User: What surface does this minibinder cover on its target, an Lrp/AsnC family transcriptional regulator from Sinirhodobacter huangdaonensis? Here are the two starting sequences.
Target: MASTKLDEIDRKILAELQADGRMTNVELAKRVGISAPPCLRRVRTLEEAGFIRGYHADVNPRELGFEVQVFAMVRLQSQAEADLSAFENRCRAWPLVRECHMLNGEIDFVLKCVAPDLSTFQSFLMGELTPADNVASVKTSLVIRCAKDEPGVPFDVLEERLAKQA
Starting binder: SKLLSFEEFKKLIKEKIKEEIKNDKDIEVEIEDDDDDDDDELTITISGPKKSEKMKKLGVMIMELALKNEISVTVEPKKKLKFILKQRR

Computed backbone of the complex, before any changes:
């Protein structure tokens, strides 16, 4: 990746697919100003180079009855690398844990949890998370409202940086 | 739905705990009510057999009531099971 340079067309492709991953190659090519065959080759190159990690539907959890989101802030007893990795592996196995981030500071991890209701989340918290080895404390914060949940990166910021370097 | 004030929440949870441990000799609950106006918190420490169904029920009840009322909960599971409950800010 360090040796691969993105041109303006590549960046437009990334921006369009970030906004609509189901866009057809024909429509994508039209929007970025090239014909379909070279557009497809550029997309495949971006995928192979790792700029595009994959495509996923953005499923609406509430429509499927998942009414609860919780951020759990976890402090561990030991921060030895083996103990950190062990906790990460536990998080990978817990289906209610949708994100797990190691943080610098007093909190070792923040977990984003999604559950159908408070009872299900509470059962996970008391039955799996708090009794897990090396867990010193868990602070929970219920998401009251999600004001913004946008994936990816702000391409306007990237374009502004590149314009300054020109 | 209407959220309880922290004072109403503290009264309710103390009452529910008292009901749940009535006539149970194996479980002891210590409640520390720090009513500093700027740093109001309630600490609940539960002592008893680790595999007790009653302790599990108590933990479930405490978490459910707190989360339902948007009360901040920190759980410290080592030694004695401790719940630290704070009004959100």
């Amino acid at each position: 990746m360090a040796s691969t340079k993105l041109d303006e067309i590549d960046r437009k492709i990334l921006a369009e697919l970030q906004a609509d991953g189901r866009m057809t190659n024909v429509e994508l090519a039209k929007r970025v100003g090239i014909s379909a065959p070279p557009c497809l080759r550029r997309v495949r190159t971006l995928e192979e180079a790792g700029f595009i990690r994959g495509y996923h539907a953005d499923v609406n959890p509430r429509e499927l009855g998942f009414e609860v989101q919780v951020f759990a802030m976890v402090r561990l007893q030991s921060q030895a690398e083996a103990d950190l990795s062990a906790f990460e592996n536990r998080c990978r196995a817990w289906p209610l844990v949708r994100e797990c981030h190691m943080l610098n500071g007093e909190i070792d991890f923040v977990l984003k949890c999604v559950a159908p209701d408070l009872s299900t989340f509470q059962s996970f918290l008391m039955g799996e998370l708090t009794p897990a080895d090396n867990v010193a404390s868990v602070k929970t914060s219920l998401v009251i409202r999600c004001a913004k949940d946008e994936p990816g990166v702000p391409f306007d910021v990237l374009e502004e940086r590149l314009a300054k370097q020109a | 739905s209407k959220l309880l004030s922290f004072e109403e929440f503290k009264k309710l949870i103390k009452e529910k705990i008292k009901e749940e441990i009535k006539n149970d000799k194996d479980i002891e609950v210590e409640i520390e009510d720090d009513d500093d106006d700027d740093d109001d918190e309630l600490t609940i420490t539960i002592s008893g057999p680790k595999k007790s169904e009653k302790m599990k029920k108590l933990g479930v009840m405490i978490m459910e009531l707190a989360l339902k009322n948007e009360i901040s909960v920190t759980v410290e599971p080592k030694k004695k099971l401790k719940f630290i409950l704070k009004q959100r800010r």

Expert: It covers one helix and the edge of a strand. The target helix offers L118, F121, Q122, L125 and M126, a largely greasy face with polar S119 and S123 alongside. The strand runs from A136 to L142, and a loop including T130 and P131 leads into it. The binder lays its helix 2 (V60, M63, L67) and strand 4 (L81, F83) against the target helix, while V73 and V75 on strand 3 pair backbone to backbone with target T140 and V138. Everything here is computed: both the structures and the rankings come from a model scoring the interface, and nothing has been measured in a laboratory.

User: Start with V60L, on binder helix 2. What does a slightly longer greasy side chain do?

Expert: V60L ranks about level with the starting design, so it is not carried forward. V60 rests on target Q122. L60 keeps that contact, reaches M126 as well, and its backbone hydrogen-bonds to Q122. Both side chains are greasy and similar in size, which may be why the extra contact changes so little.

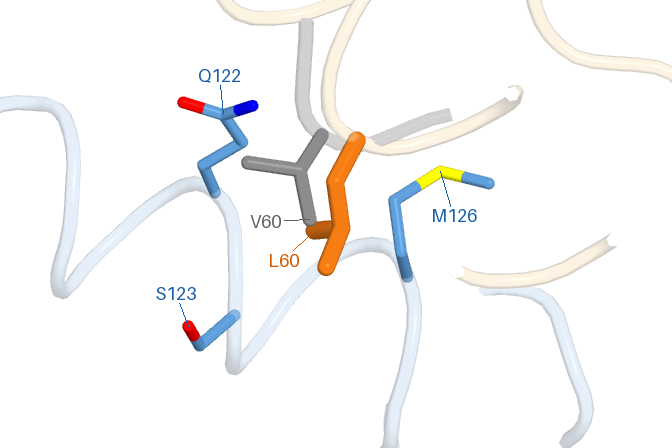
V60L in close-up, with the old side chain in gray, the new one in orange and target residues Q122, S123 and M126 in blue. Throughout, dashed lines are the polar contacts of just the one model drawn; the description keeps to bonds found in a majority of the models.

User: Next is M63G, one turn further along the same helix. What happens when that side chain is removed?

Expert: With M63G the design is predicted to bind far better, and it becomes the best design so far. M63 touches target Q122, L125 and M126; G63 keeps only a slight contact with Q122. Nearby, V60 now reaches M126 and E64 meets S119. A plausible reading is that the long methionine crowds this spot, and that glycine lets its neighbors settle closer.

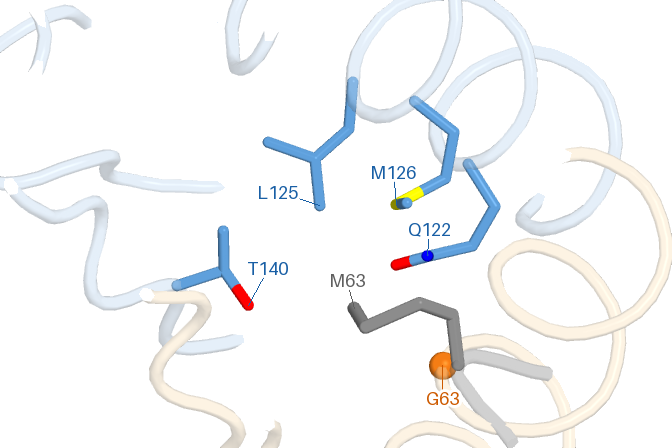
M63G in close-up, with target residues Q122, L125, M126 and T140.

User: Now four at once on the best design so far: G59A/V60A/E64F on helix 2 and L81F on strand 4. How does the set do?

Expert: G59A/V60A/E64F/L81F is a far poorer predicted binder, and the best design so far stays as it is. Before the change, V60 and L81 rest on target M126, V60 also touches Q122, G59 lies close to both, and E64 meets S119. The model can't place the new version reliably, so its contacts can't be read. The set changes size at several neighboring points, which may upset the fit, but no single mutation can be blamed.

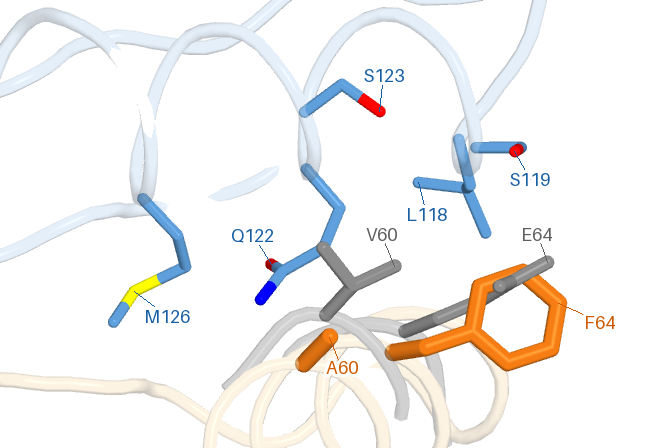
E64F and V60A in close-up, with target residues L118, S119, Q122, S123 and M126.

User: What about K56Y alone, near the start of helix 2?

Expert: Predicted affinity is essentially unchanged with K56Y, so K56 stays for now. The lysine only grazes target M126 and G127. The tyrosine lies against S123, M126 and G127 and hydrogen-bonds to S123. An aromatic ring with a hydroxyl group suits this mix of greasy and polar neighbors, yet the added contacts bring no clear gain by themselves.

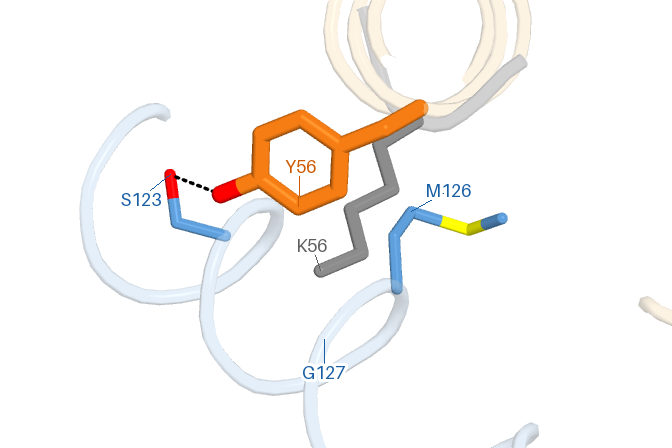
K56Y in close-up, with target residues S123, M126 and G127.

User: And E76P, on strand 3, right beside V75?

Expert: E76P ranks far worse and is dropped. E76 rests on target S137, next to the backbone pairing between V75 and target V138. The proline version has no dependable pose, so the new contacts are unknown. Proline's rigid ring is generally a poor fit within a strand, which probably disturbs this edge.

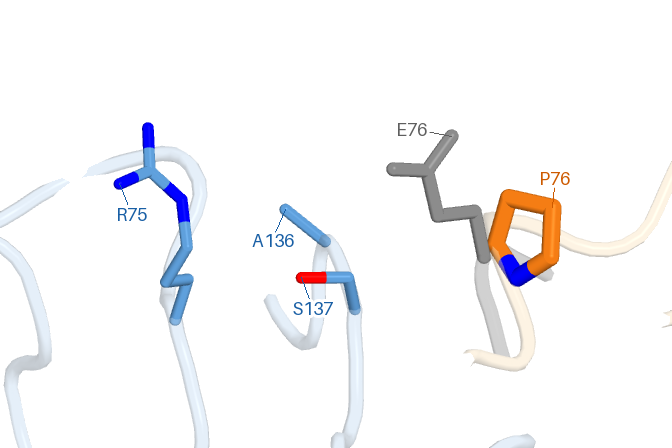
E76P in close-up, with target residues R75, A136 and S137.

User: Then a conservative one: K68R, on helix 2. Does the kind of positive charge matter?

Expert: Not noticeably: K68R leaves the predicted ranking about where it was, and the lysine is kept. K68 rests on target L118, while R68 makes only a light contact there. Both side chains are long and positively charged, which fits the flat result.

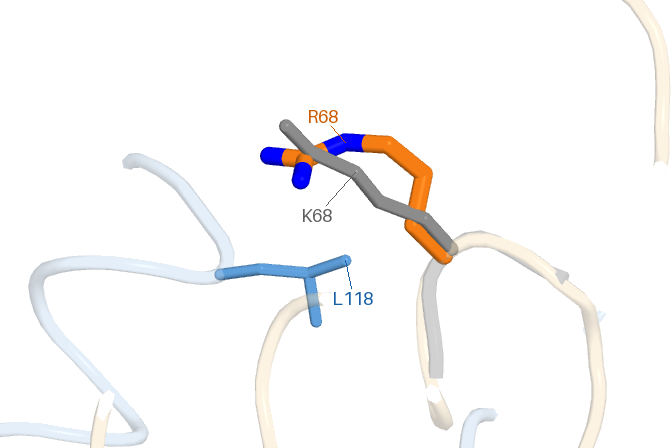
K68R in close-up, with target residue L118.

User: K79P sits in the loop between strands 3 and 4. What does proline do there?

Expert: Predicted affinity is higher with K79P, and the mutation is carried forward. Neither K79 nor P79 holds any steady contact with the target, so the interface doesn't explain the gain. Proline may stiffen the loop, but that is only a guess.

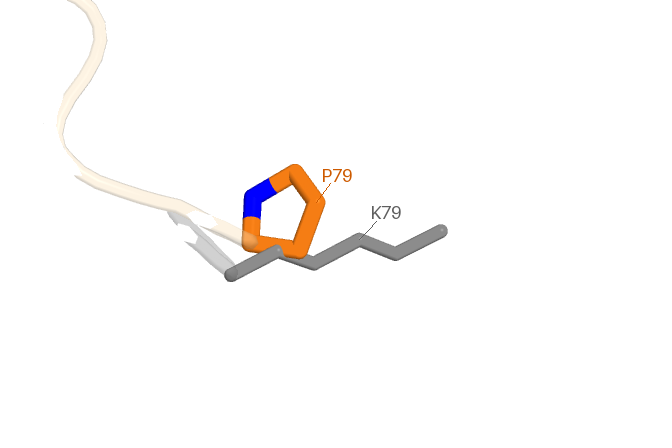
K79P in close-up, with no target residue near enough to be drawn.

User: Another group of four: V60Y/L67W on helix 2, S72T on strand 3 and R88I on strand 4. Do bigger side chains help?

Expert: Not in this combination: V60Y/L67W/S72T/R88I is predicted to bind worse, and none of it is kept. Contacts do grow in places. Y60 adds target S123 to Q122 and M126, W67 spreads over V70, L118, F121, T140 and L142, and T72 settles on K139. But I88 loses the contact R88 had with I144, and E64 lets go of S119. The two large aromatics may strain the fit, though the round can't separate the four mutations.

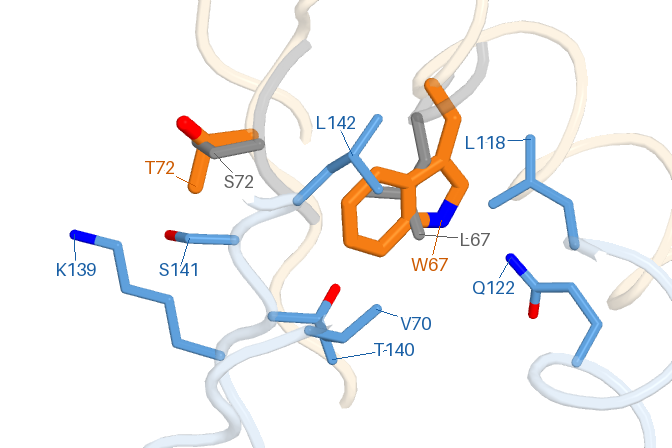
L67W and S72T in close-up, with target residues V70, L118, Q122, K139, T140, S141 and L142.

User: What does D24E do, out in a binder loop?

Expert: D24E makes no real difference to the predicted ranking, so D24 remains. Neither side chain has a steady contact with the target, and both carry the same negative charge. A flat result is unsurprising.

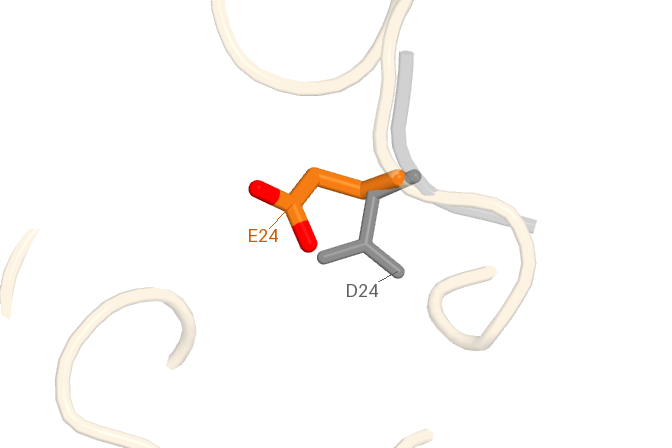
D24E in close-up, with no target residue near enough to be drawn.

User: Try V75T/P77I/L81Q/R88M, which spans strand 3, the loop after it and strand 4.

Expert: That set ranks far worse, and the best design so far is unchanged. In that design, V75 rests on target T130 and pairs through its backbone with V138, P77 also lies on T130, L81 covers M126, and R88 meets I144. The model finds no trustworthy pose for the variant. Putting polar glutamine where leucine faces a greasy methionine is one likely cost, but the four changes arrive together and the blame can't be divided.

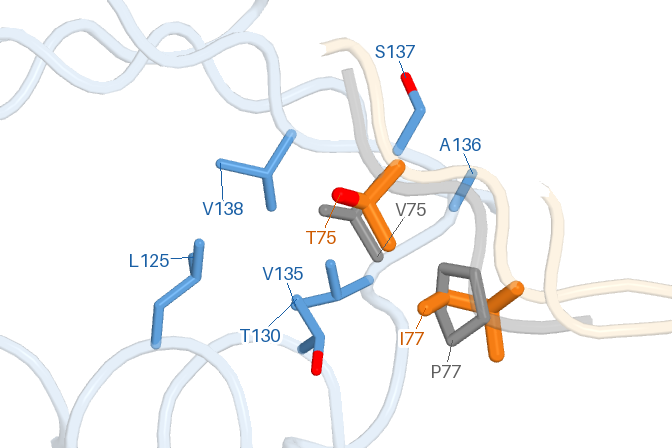
V75T and P77I in close-up, with target residues L125, T130, V135, A136, S137 and V138.

User: Next, E41I on strand 2, K56Y again on helix 2, E76H on strand 3 and K78R in the loop after it, all together.

Expert: E41I/K56Y/E76H/K78R is a better predicted binder, and all four mutations enter the best design so far. Y56 again hydrogen-bonds to target S123 and lies against S123, M126 and G127. H76 stays on S137, as E76 did. K78 only brushes target Q77, whereas the side chain of R78 hydrogen-bonds to the backbone of P131 and V135. Residue 41 has no steady contact either way. Arginine's several polar groups suit exposed backbone, so R78 may contribute, but the gain belongs to the set. K56Y alone was flat.

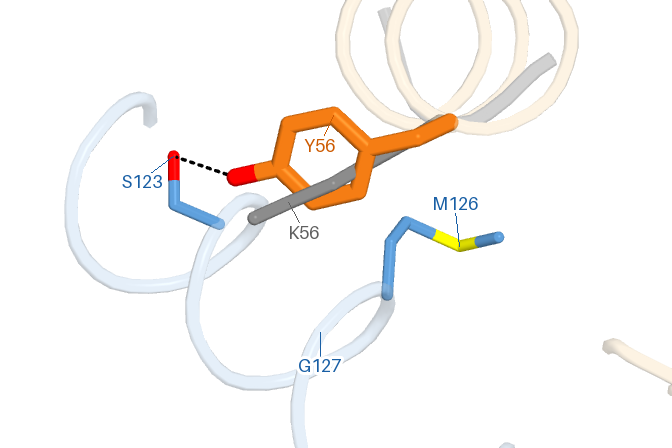
K56Y in close-up, with target residues S123, M126 and G127.

User: Now G59D, a single mutation on helix 2 between Y56 and V60.

Expert: G59D is predicted to bind far worse, and G59 is kept. The glycine sits lightly near target Q122 and M126; the aspartate presses against M126. Y56 also shifts its hydrogen bond from the side chain of S123 to that residue's backbone, while V75 picks up M126. A negative charge against a greasy methionine is a poor match, and the likeliest reason for the fall.

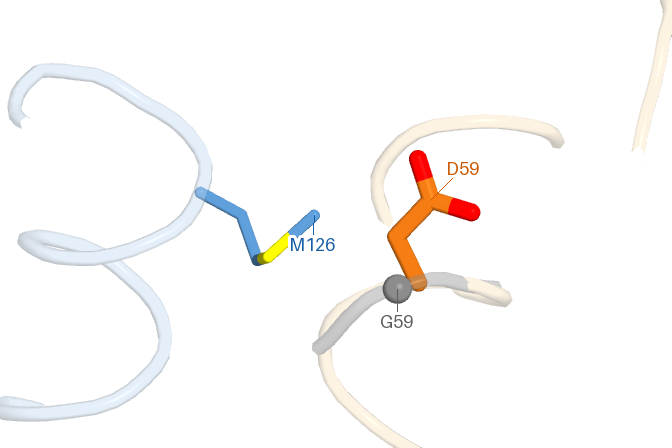
G59D in close-up, with target residue M126.

User: And V60T/L67Q on helix 2, with S72T on strand 3 and P77Y in the loop?

Expert: Predicted affinity drops sharply with V60T/L67Q/S72T/P77Y, so the set is discarded. The residues being replaced include V60 on target Q122 and M126, L67 on L118 and F121, and P77 on T130; S72 lies only lightly near K139 and T140. No confident placement comes back for the new version. Trading greasy V60 and L67 for polar side chains may weaken the hold on the target helix, although the other two changes could matter too.

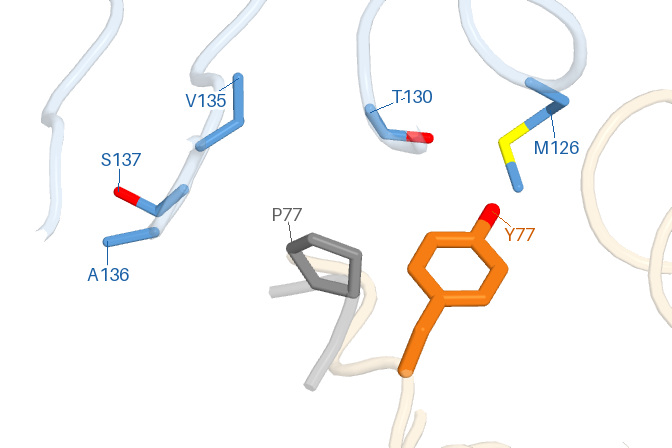
P77Y in close-up, laid onto the earlier design's pose, with target residues M126, T130, V135, A136 and S137.

User: What if G63 goes back to methionine and R78 back to lysine, along with V73I on strand 3 and L81I on strand 4?

Expert: G63M/V73I/R78K/L81I ranks far worse, and none of it is carried forward. M63 regains target Q122, L125 and M126, but V60 and L81 lose M126, E64 moves from S119 to Q122, and Y56 leaves G127. K78 gives up the hydrogen bonds to P131 and V135, and I73 keeps only one of the two backbone hydrogen bonds V73 makes with T140. Crowding by the bulky methionine would fit the earlier gain from M63G, but this round doesn't isolate it.

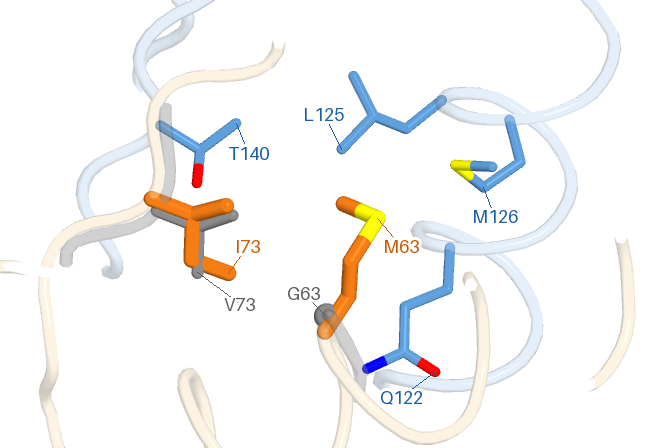
V73I and G63M in close-up, with target residues Q122, L125, M126 and T140.

User: Then Y56W on helix 2, E70K in the loop after it, V75I on strand 3 and F83I on strand 4.

Expert: Y56W/E70K/V75I/F83I comes out as a poorer predicted binder, and the best design so far stands. W56 still touches target M126 but loses S123, G127 and the hydrogen bond. I83 no longer reaches M126. K70 stays on I144, and I75 adds L125 and M126 while keeping T130 and the pairing with V138. Tryptophan lacks tyrosine's hydroxyl group, which may explain part of the loss, but the four changes can't be told apart.

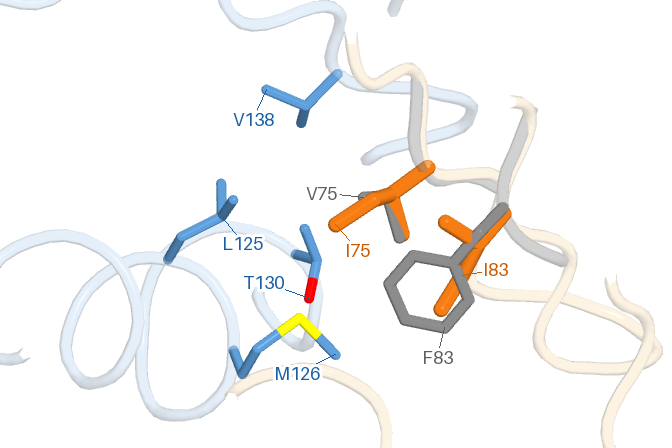
V75I and F83I in close-up, with target residues L125, M126, T130 and V138.

User: So which design is the overall best?

Expert: It is the one carrying E41I, K56Y, M63G, E76H, K78R and K79P, and it ranks far better than the starting design.
Final binder: SKLLSFEEFKKLIKEKIKEEIKNDKDIEVEIEDDDDDDDDILTITISGPKKSEKMYKLGVMIGELALKNEISVTVHPRPKLKFILKQRR

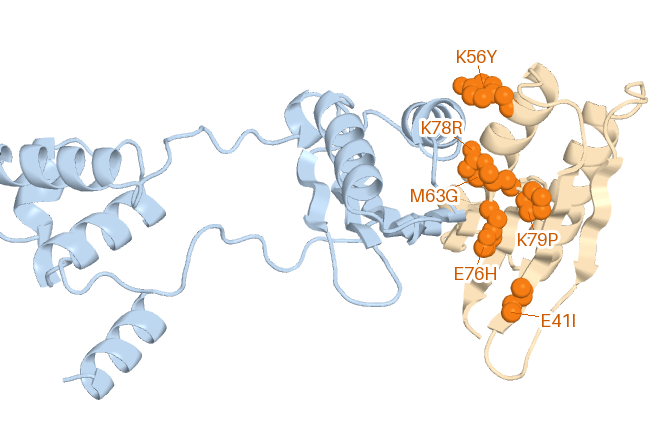
The whole final complex, target in pale blue and binder in pale orange, with the side chains that differ from the start as orange spheres.

User: What does this target want from a binder?

Expert: The predictions favor a compact, greasy face against the target helix. Binder V60, L81 and F83 gather around M126, and L67 covers L118 and F121. Leucine does as well as valine at 60. Other replacements at these four positions appear only in losing groups, so keeping them greasy and moderate in size is sensible rather than proven.

Small residues matter between them. Glycine at 63 is strongly favored over methionine, and G59 should not become aspartate. At 56, tyrosine suits S123 and M126, though its benefit shows only in company.

Along the target strand, V73 and V75 supply the backbone pairing and are best left alone. Position 76 accepts glutamate or, within a winning set, histidine, but not proline. Arginine at 78 can reach the backbone of P131 and V135, a promising but unisolated contact. P77 is worth keeping on T130, with the same doubt.

Away from the contacts, proline at 79 helps for reasons the interface doesn't show. What the predictions most clearly warn against is bulk at 63, charge at 59 and proline within the pairing strand.